Researcher: The target is an AsnC family transcriptional regulator from Pseudomonadota, possibly one domain of it: MTFIVMVELERERIDQLDAFRRIVRKEVQVQQCYYVTGEADFTLICTARNMADFEALTQRLFFENANVRRFRTSVVMDRAKVGLSVSTEEE

The starting minibinder is: SRRRRIAAFAYRAVLRLFRGRGIKALTITFEKLDPDDDDGPVRVTFDAVLETGKTITFTVDATDEDDVRDALKKAVEAQ

Backbone model:
């Protein structure tokens, strides 16, 4: 199963952003992590075997992290297209 | 902890909705209202769109899973 998670931190100093990045980098179930503009600080792409496995992941990453204020989970129903390529050619 | 039970119930409710109904879209938001208190309240926002086009939506400031259960029950009965 694939999940998109938007994460908002309480404190956003450089050292605290780096601390969150380090936690996420150790977590094999986090496939991608983006520092984004807007109300959320990070957007994660996570995988889990099932919903119970994902719930356990949220405990490790978000509930047990005092600096995580808020997170929103969207369940991915279909991976219709996956890619990150950017064309640099103009026509 | 109470927050763990809140989250566990919310995700179990998803499983029941999937088994009983087709789900077209689903988001769940958890917000710690007191991040220094591990047993403090959590604001839960639940948004589901069923394959029928009906919606199940609620927001609750929960101190335990019963608060989430009651809010979900009301939202389902309103549909």
């Amino acid at each position: 199963m694939t999940f998109i998670v938007m994460v908002e931190l309480e404190r956003e100093r450089i050292d605290q952003l780096d601390a969150f990045r380090r936690i996420v980098r150790k977590e094999v179930q986090v496939q991608q992590c983006y520092y984004v503009t807007g109300e959320a600080d990070f957007t994660l792409i996570c995988t889990a075997r099932n919903m119970a496995d994902f719930e356990a992941l949220t405990q490790r990453l978000f509930f047990e992290n005092a600096n995580v204020r808020r997170f929103r989970t969207s369940v991915v129903m279909d991976r219709a297209k996956v890619g990150l390529s950017v064309s640099t050619e103009e026509e | 902890s109470r927050r763990r039970r809140i989250a566990a119930f919310a995700y179990r409710a998803v499983l029941r909705l999937f088994r009983g109904r087709g789900i077209k879209a689903l988001t769940i938001t958890f917000e710690k209202l007191d991040p220094d208190d591990d047993d403090g309240p959590v604001r839960v926002t639940f948004d589901a769109v069923l394959e029928t086009g009906k919606t199940i939506t609620f927001t609750v400031d929960a101190t335990d899973e019963d608060d989430v259960r009651d809010a979900l029950k009301k939202a389902v009965e309103a549909q």

Modeller: All structures and outcomes here are computed, and none is confirmed by experiment.

Researcher: What happens with Arg4 to Lys in the binder's first helix, together with Pro35 to Val in a loop?

Modeller: Predicted affinity rises, so this becomes the parent sequence. Lys4 keeps the salt bridge to target Glu64 and adds a backbone hydrogen bond to Gln59. Val35 touches target Glu10, as proline did, and also reaches Arg69. Either mutation could be responsible.

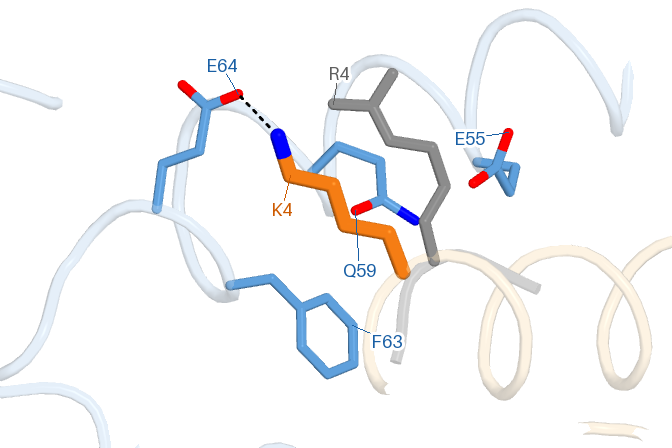
Arg4 to Lys near target Gln59 and Glu64, with the old side chain gray, the new one orange and target residues blue. Dashes in these pictures mark polar contacts in a single prediction; only those that persist from model to model count as bonds in the text.

Researcher: And Phe30 to Asn, in the binder's first strand?

Modeller: That is a large predicted loss. Asn30 still meets target Phe63 and Phe71 and keeps the backbone hydrogen bond to Phe71. A small polar amide is probably a poor substitute for a hydrophobic ring among these aromatics.

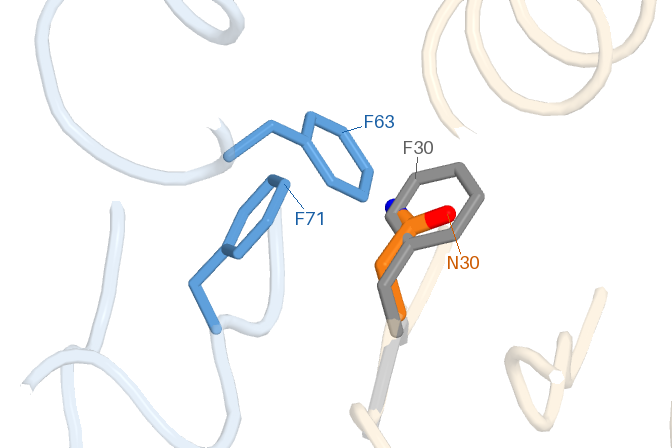
Phe30 to Asn beside target Phe63 and Phe71.

Researcher: What about combining Arg3 to His, Leu26 to Phe and Asp38 to Tyr?

Modeller: Together they are predicted to impair binding. His3 stays against target Phe63, and Tyr38, in a loop, makes no lasting contact. Phe26, in the first strand, still touches target Val75 but loses leucine's backbone hydrogen bond to it. The binder's Lys4 also loses its salt bridge. Weaker strand pairing is plausible, but no mutation is isolated.

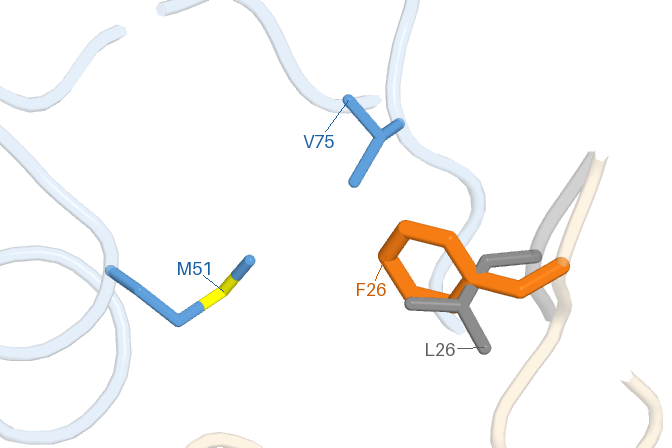
Leu26 to Phe near target Met51 and Val75.

Researcher: Suppose Phe18 to Leu, in the first helix, accompanies Phe30 to Asn.

Modeller: Predicted affinity falls sharply. Neither residue at position 18 holds a steady contact here, while Asn30 keeps target Phe71 but loses Phe63. Since Asn30 is costly alone, it is the likely cause.

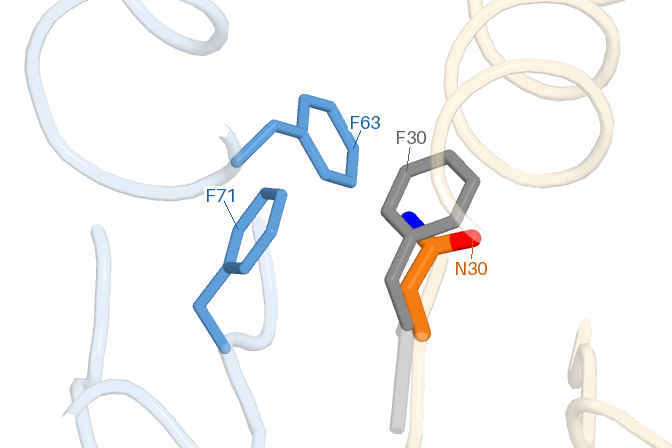
Phe30 to Asn, with target Phe63 and Phe71.

Researcher: How does Phe18 to Leu do by itself?

Modeller: It gives a predicted gain and joins the parent sequence. Leu18 settles against target Val75 and Met77, where the parent's phenylalanine has no stable contact. A compact, branched side chain seems to fit this hydrophobic patch better.

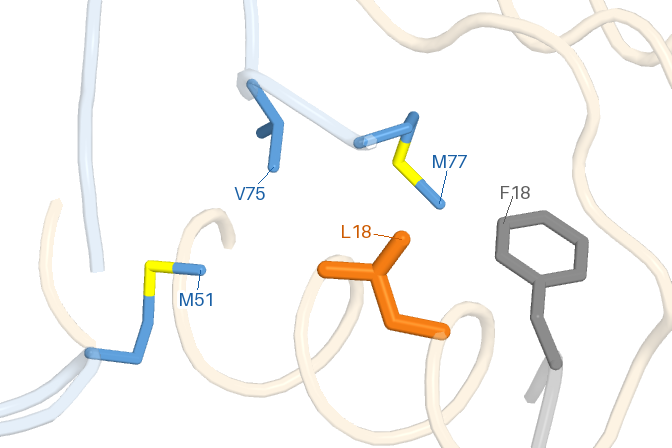
Phe18 to Leu near target Met51, Val75 and Met77, with the old binder laid onto the new pose.

Researcher: What does Lys32 to Leu do in the first strand?

Modeller: Predicted affinity falls. Lysine hydrogen-bonds to the backbone of target Phe62, Phe63, Asn65 and Val68, where a helix ends in a loop. Its positive amine probably suits the exposed carbonyl oxygens there. Leucine keeps the contact with Phe63 and the backbone pairing with Arg69, but its side chain cannot donate hydrogen bonds.

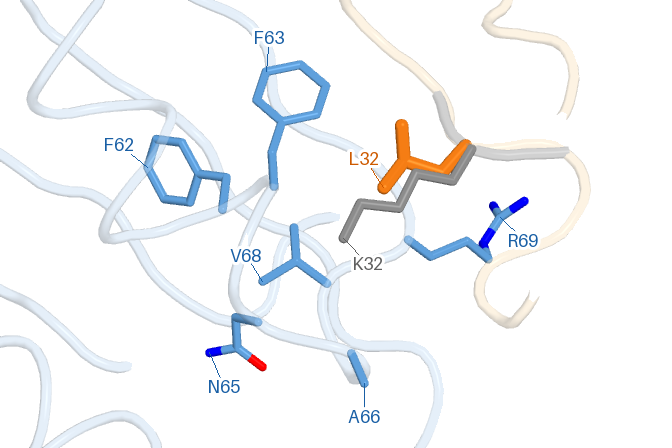
Lys32 to Leu beside target Phe62, Phe63, Asn65 and Val68.

Researcher: And a candidate with Lys24 to Ala and Phe30 to Asn?

Modeller: It is a predicted loss. Position 24, in the first strand, only grazes target Met77 with either residue. Asn30 retains its aromatic neighbours, but the binder's Leu18 loses target Val75 and Met77. The contacts don't explain why the drop is milder than with the earlier Asn30 candidates.

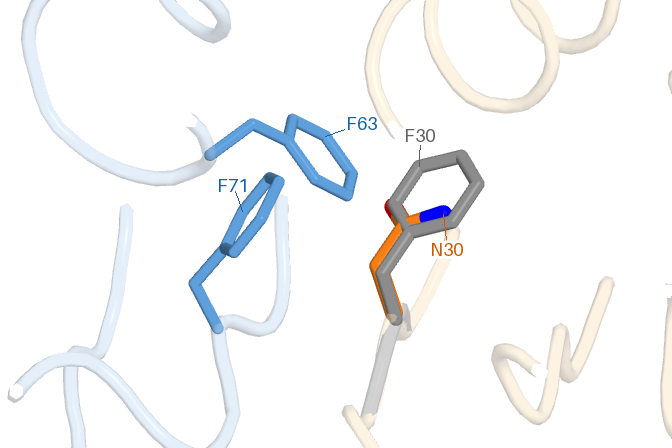
Phe30 to Asn next to target Phe63 and Phe71.

Researcher: What about Ala8 to Met in the first helix?

Modeller: Predicted affinity is essentially unchanged, and the parent sequence keeps alanine. Methionine rests against target Glu55, which alanine hardly reaches, but a greasy side chain probably gains little from a charged neighbour.

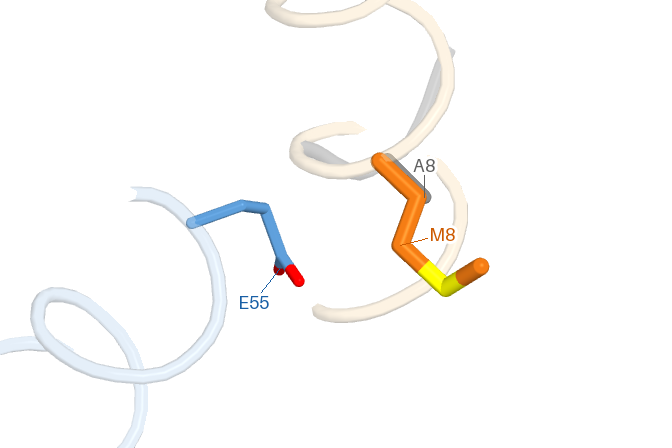
Ala8 to Met beside target Glu55.

Researcher: How does Leu18 to Gln fare?

Modeller: It is predicted to impair binding. Glutamine gives up leucine's contacts with target Val75 and Met77. It is similar in size but polar, which suggests this patch wants a hydrophobic partner.

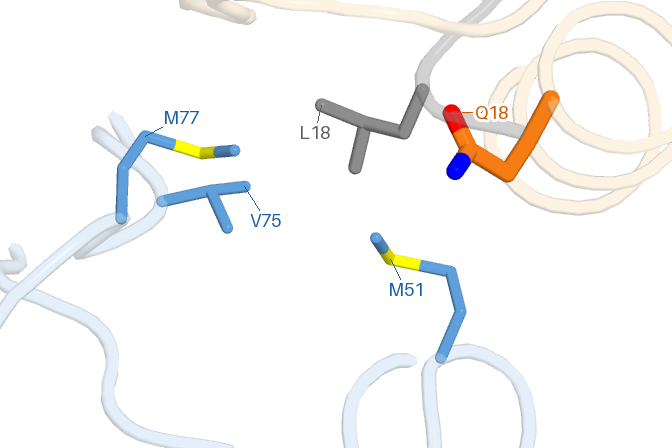
Leu18 to Gln near target Val75 and Met77.

Researcher: Take Arg3 to Leu with Ala8 to Tyr, both in the first helix.

Modeller: The predicted loss is large. Leu3 touches target Phe63 as arginine does, and Tyr8, like alanine, only brushes Glu55. The binder's Leu18 slips off target Val75, but the contacts don't account for so steep a drop.

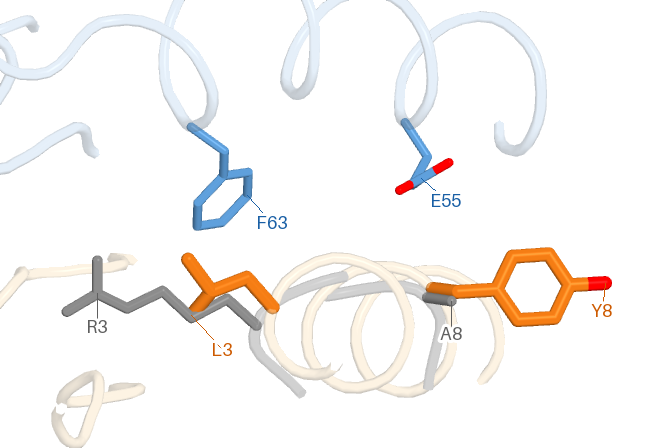
Arg3 to Leu and Ala8 to Tyr, with target Phe63 and Glu55.

Researcher: What if Leu18 to Met comes with Lys32 to Val?

Modeller: Predicted affinity falls steeply. Met18 preserves the contacts with target Val75 and Met77. Val32 keeps only the backbone pairing with Arg69, losing lysine's other hydrogen bonds and its packing against Phe63 and Val68. That points to position 32, though methionine may contribute.

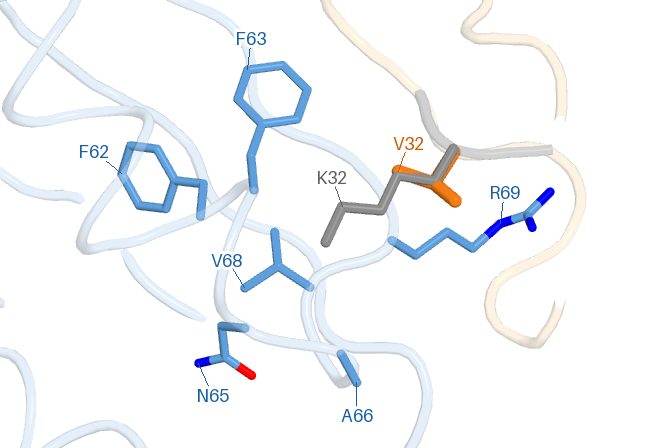
Lys32 to Val near target Phe63, Val68 and Arg69.

Researcher: And Lys24 to Ala, Ile28 to Leu and Phe30 to Asn, all in the first strand?

Modeller: They are predicted to impair binding severely. No reliable bound arrangement emerges, so there are no new contacts to read. In the parent sequence, Ile28 pairs with the backbone of target Thr73. Asn30 is a suspect, given its earlier results, but the blame cannot be divided.

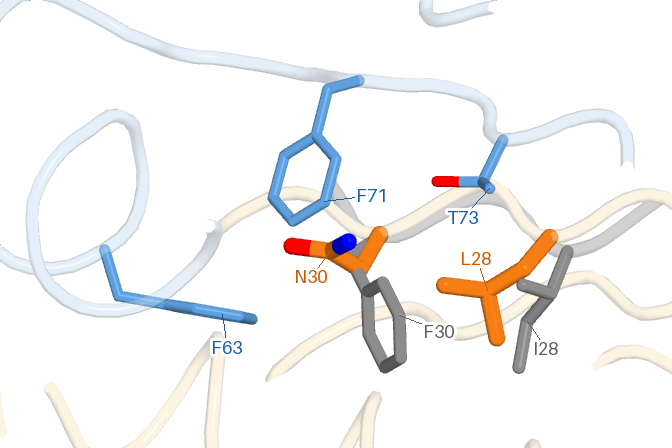
Phe30 to Asn and Ile28 to Leu near target Phe63, Phe71 and Thr73, with the variant laid onto the earlier design's pose.

Researcher: What does Lys32 to Asn give?

Modeller: A large predicted loss. Asparagine still bonds to the backbone of target Val68 and Arg69, but loses Phe62, Phe63 and Asn65. Polarity alone appears insufficient: lysine offers both a charged tip and a long hydrocarbon stem to lay against Phe63. Leucine keeps that packing, perhaps explaining its smaller loss.

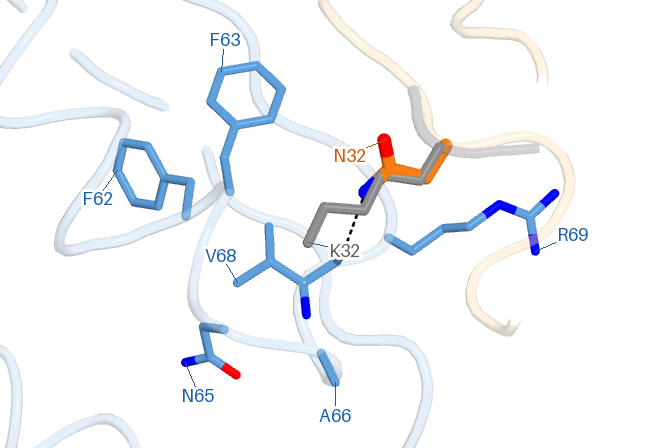
Lys32 to Asn near target Phe62, Phe63, Asn65 and Val68.

Researcher: How about Tyr11 to His in the first helix, with Leu72 to Tyr in the second?

Modeller: The pair is predicted to improve binding and enters the parent sequence. His11 stays against target Met51, Phe54 and Glu55, but loses tyrosine's contact with Thr58 and its hydrogen bond to Thr73. The binder's Leu26 regains its packing against target Val75. Position 72 has no steady target contact before or after. A smaller ring might let the helix sit more comfortably, but an indirect effect of Tyr72 is also possible.

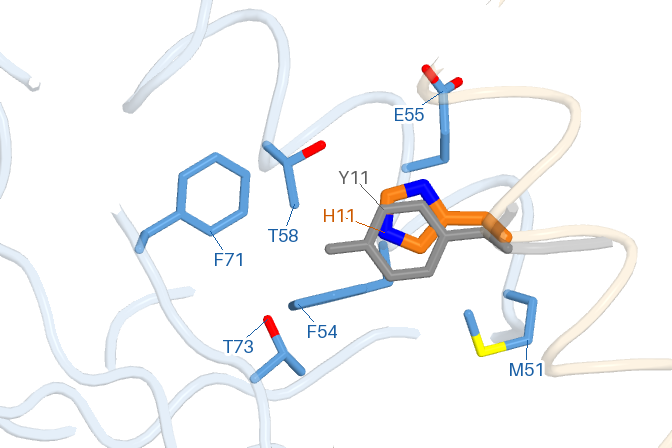
Tyr11 to His among target Met51, Phe54, Glu55, Thr58 and Thr73.

Researcher: What about His11 to Asn, Leu15 to Ala and Ile28 to Leu together?

Modeller: Predicted affinity rises, and all three are carried forward. Asn11 keeps target Met51 and Glu55 but leaves Phe54. Ala15, a helical turn along, still touches Met51, and Leu28 retains the backbone hydrogen bond to Thr73. Less bulk facing Met51 may help, though the contacts don't explain the gain and no single mutation can be credited.

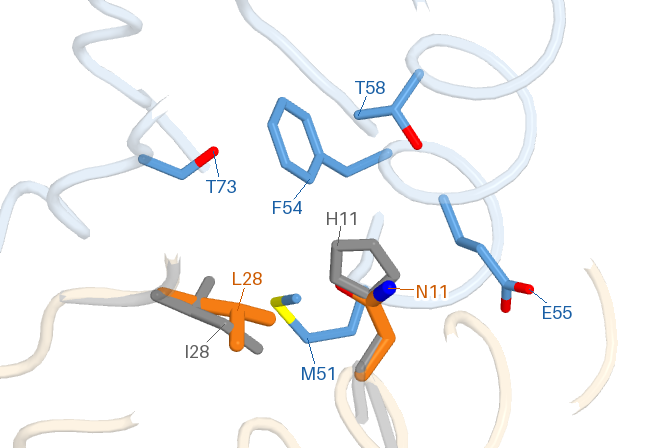
His11 to Asn and Ile28 to Leu near target Met51, Glu55 and Thr73.

Researcher: And Leu18 to Phe with Phe30 to Tyr?

Modeller: Predicted affinity falls a long way. Phe18 touches target Met1 as well as Val75 and Met77, and Tyr30 keeps Phe63 and Phe71. Elsewhere, the binder's Ala8, Ile23 and Thr27 lose contacts. Phe18 reverses an earlier predicted gain, and tyrosine's hydroxyl may be unwelcome among hydrophobic rings, so both could contribute.

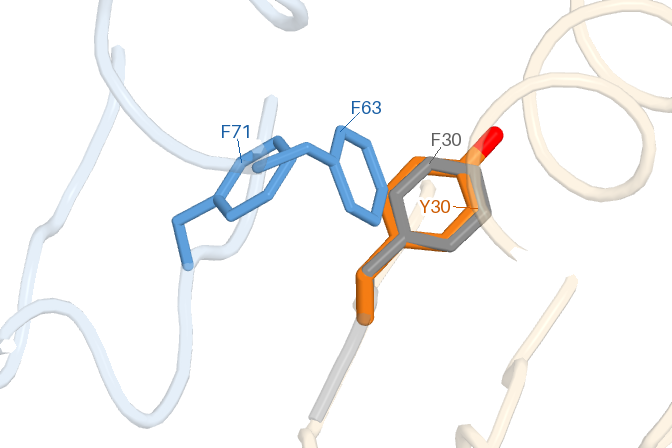
Phe30 to Tyr beside target Phe63 and Phe71.

Researcher: What happens with Lys4 to Glu and Leu18 to Ala?

Modeller: This candidate is predicted to impair binding strongly. Lys4 only skims the target in the current parent sequence, whereas Glu4 touches target Gln59 and brings a negative charge close to Glu64. Ala18 no longer reaches Val75 or Met77. Repulsion and lost hydrophobic contact are both plausible causes.

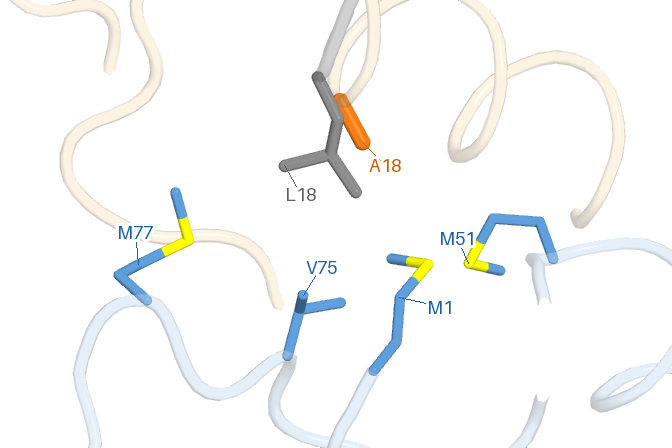
Leu18 to Ala near target Val75 and Met77.

Researcher: And Asn11 to Arg with Lys32 to Leu?

Modeller: That brings a large predicted loss. Arg11 adds a contact with target Ala52 and a salt bridge to Glu55, while Leu32 again gives up lysine's bonds to the backbone around the helix end. The salt bridge does not rescue the candidate, though arginine's own effect is not isolated.

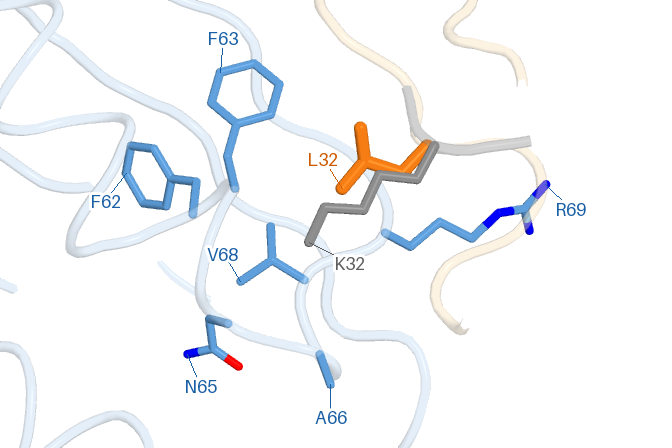
Lys32 to Leu near target Phe62, Phe63, Asn65 and Val68.

Researcher: Which design comes out best overall?

Modeller: The one carrying Arg4 to Lys, Tyr11 to Asn, Leu15 to Ala, Phe18 to Leu, Ile28 to Leu, Pro35 to Val and Leu72 to Tyr. It shows a large predicted gain over the start, with a confidently modelled interface: SRRKRIAAFANRAVARLLRGRGIKALTLTFEKLDVDDDDGPVRVTFDAVLETGKTITFTVDATDEDDVRDAYKKAVEAQ

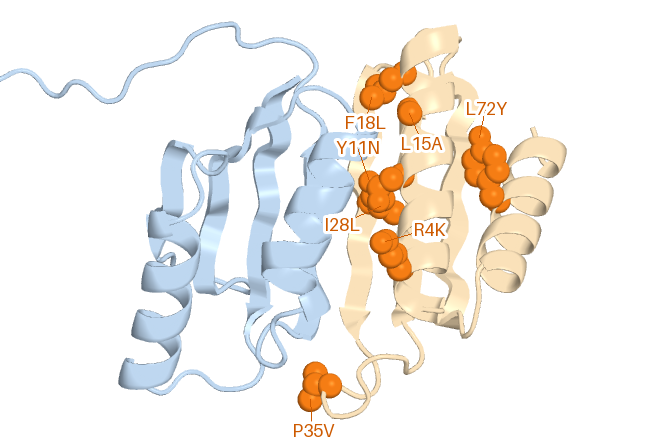
The whole final complex, target pale blue and binder pale orange, with side chains that differ from the start as orange spheres.

Researcher: So what does this target want from a binder?

Modeller: The predictions favor a strand whose positions 26, 28, 30 and 32 pair with the backbone of target Val75, Thr73, Phe71 and Arg69. They favor phenylalanine at binder position 30, against target Phe63 and Phe71, and lysine at 32, reaching the backbone from Phe62 to Val68. On the binder's helix, they favor leucine at 18 for target Val75 and Met77. Smaller residues at 11 and 15, facing target Met51, also look favorable, though only in combination with other mutations.

They argue against asparagine at binder position 30, a shorter uncharged residue at 32, and glutamine or phenylalanine at 18. More tentatively, they discourage tyrosine at 30, phenylalanine at 26, alanine at 18, and an acidic residue at 4 beside target Glu64.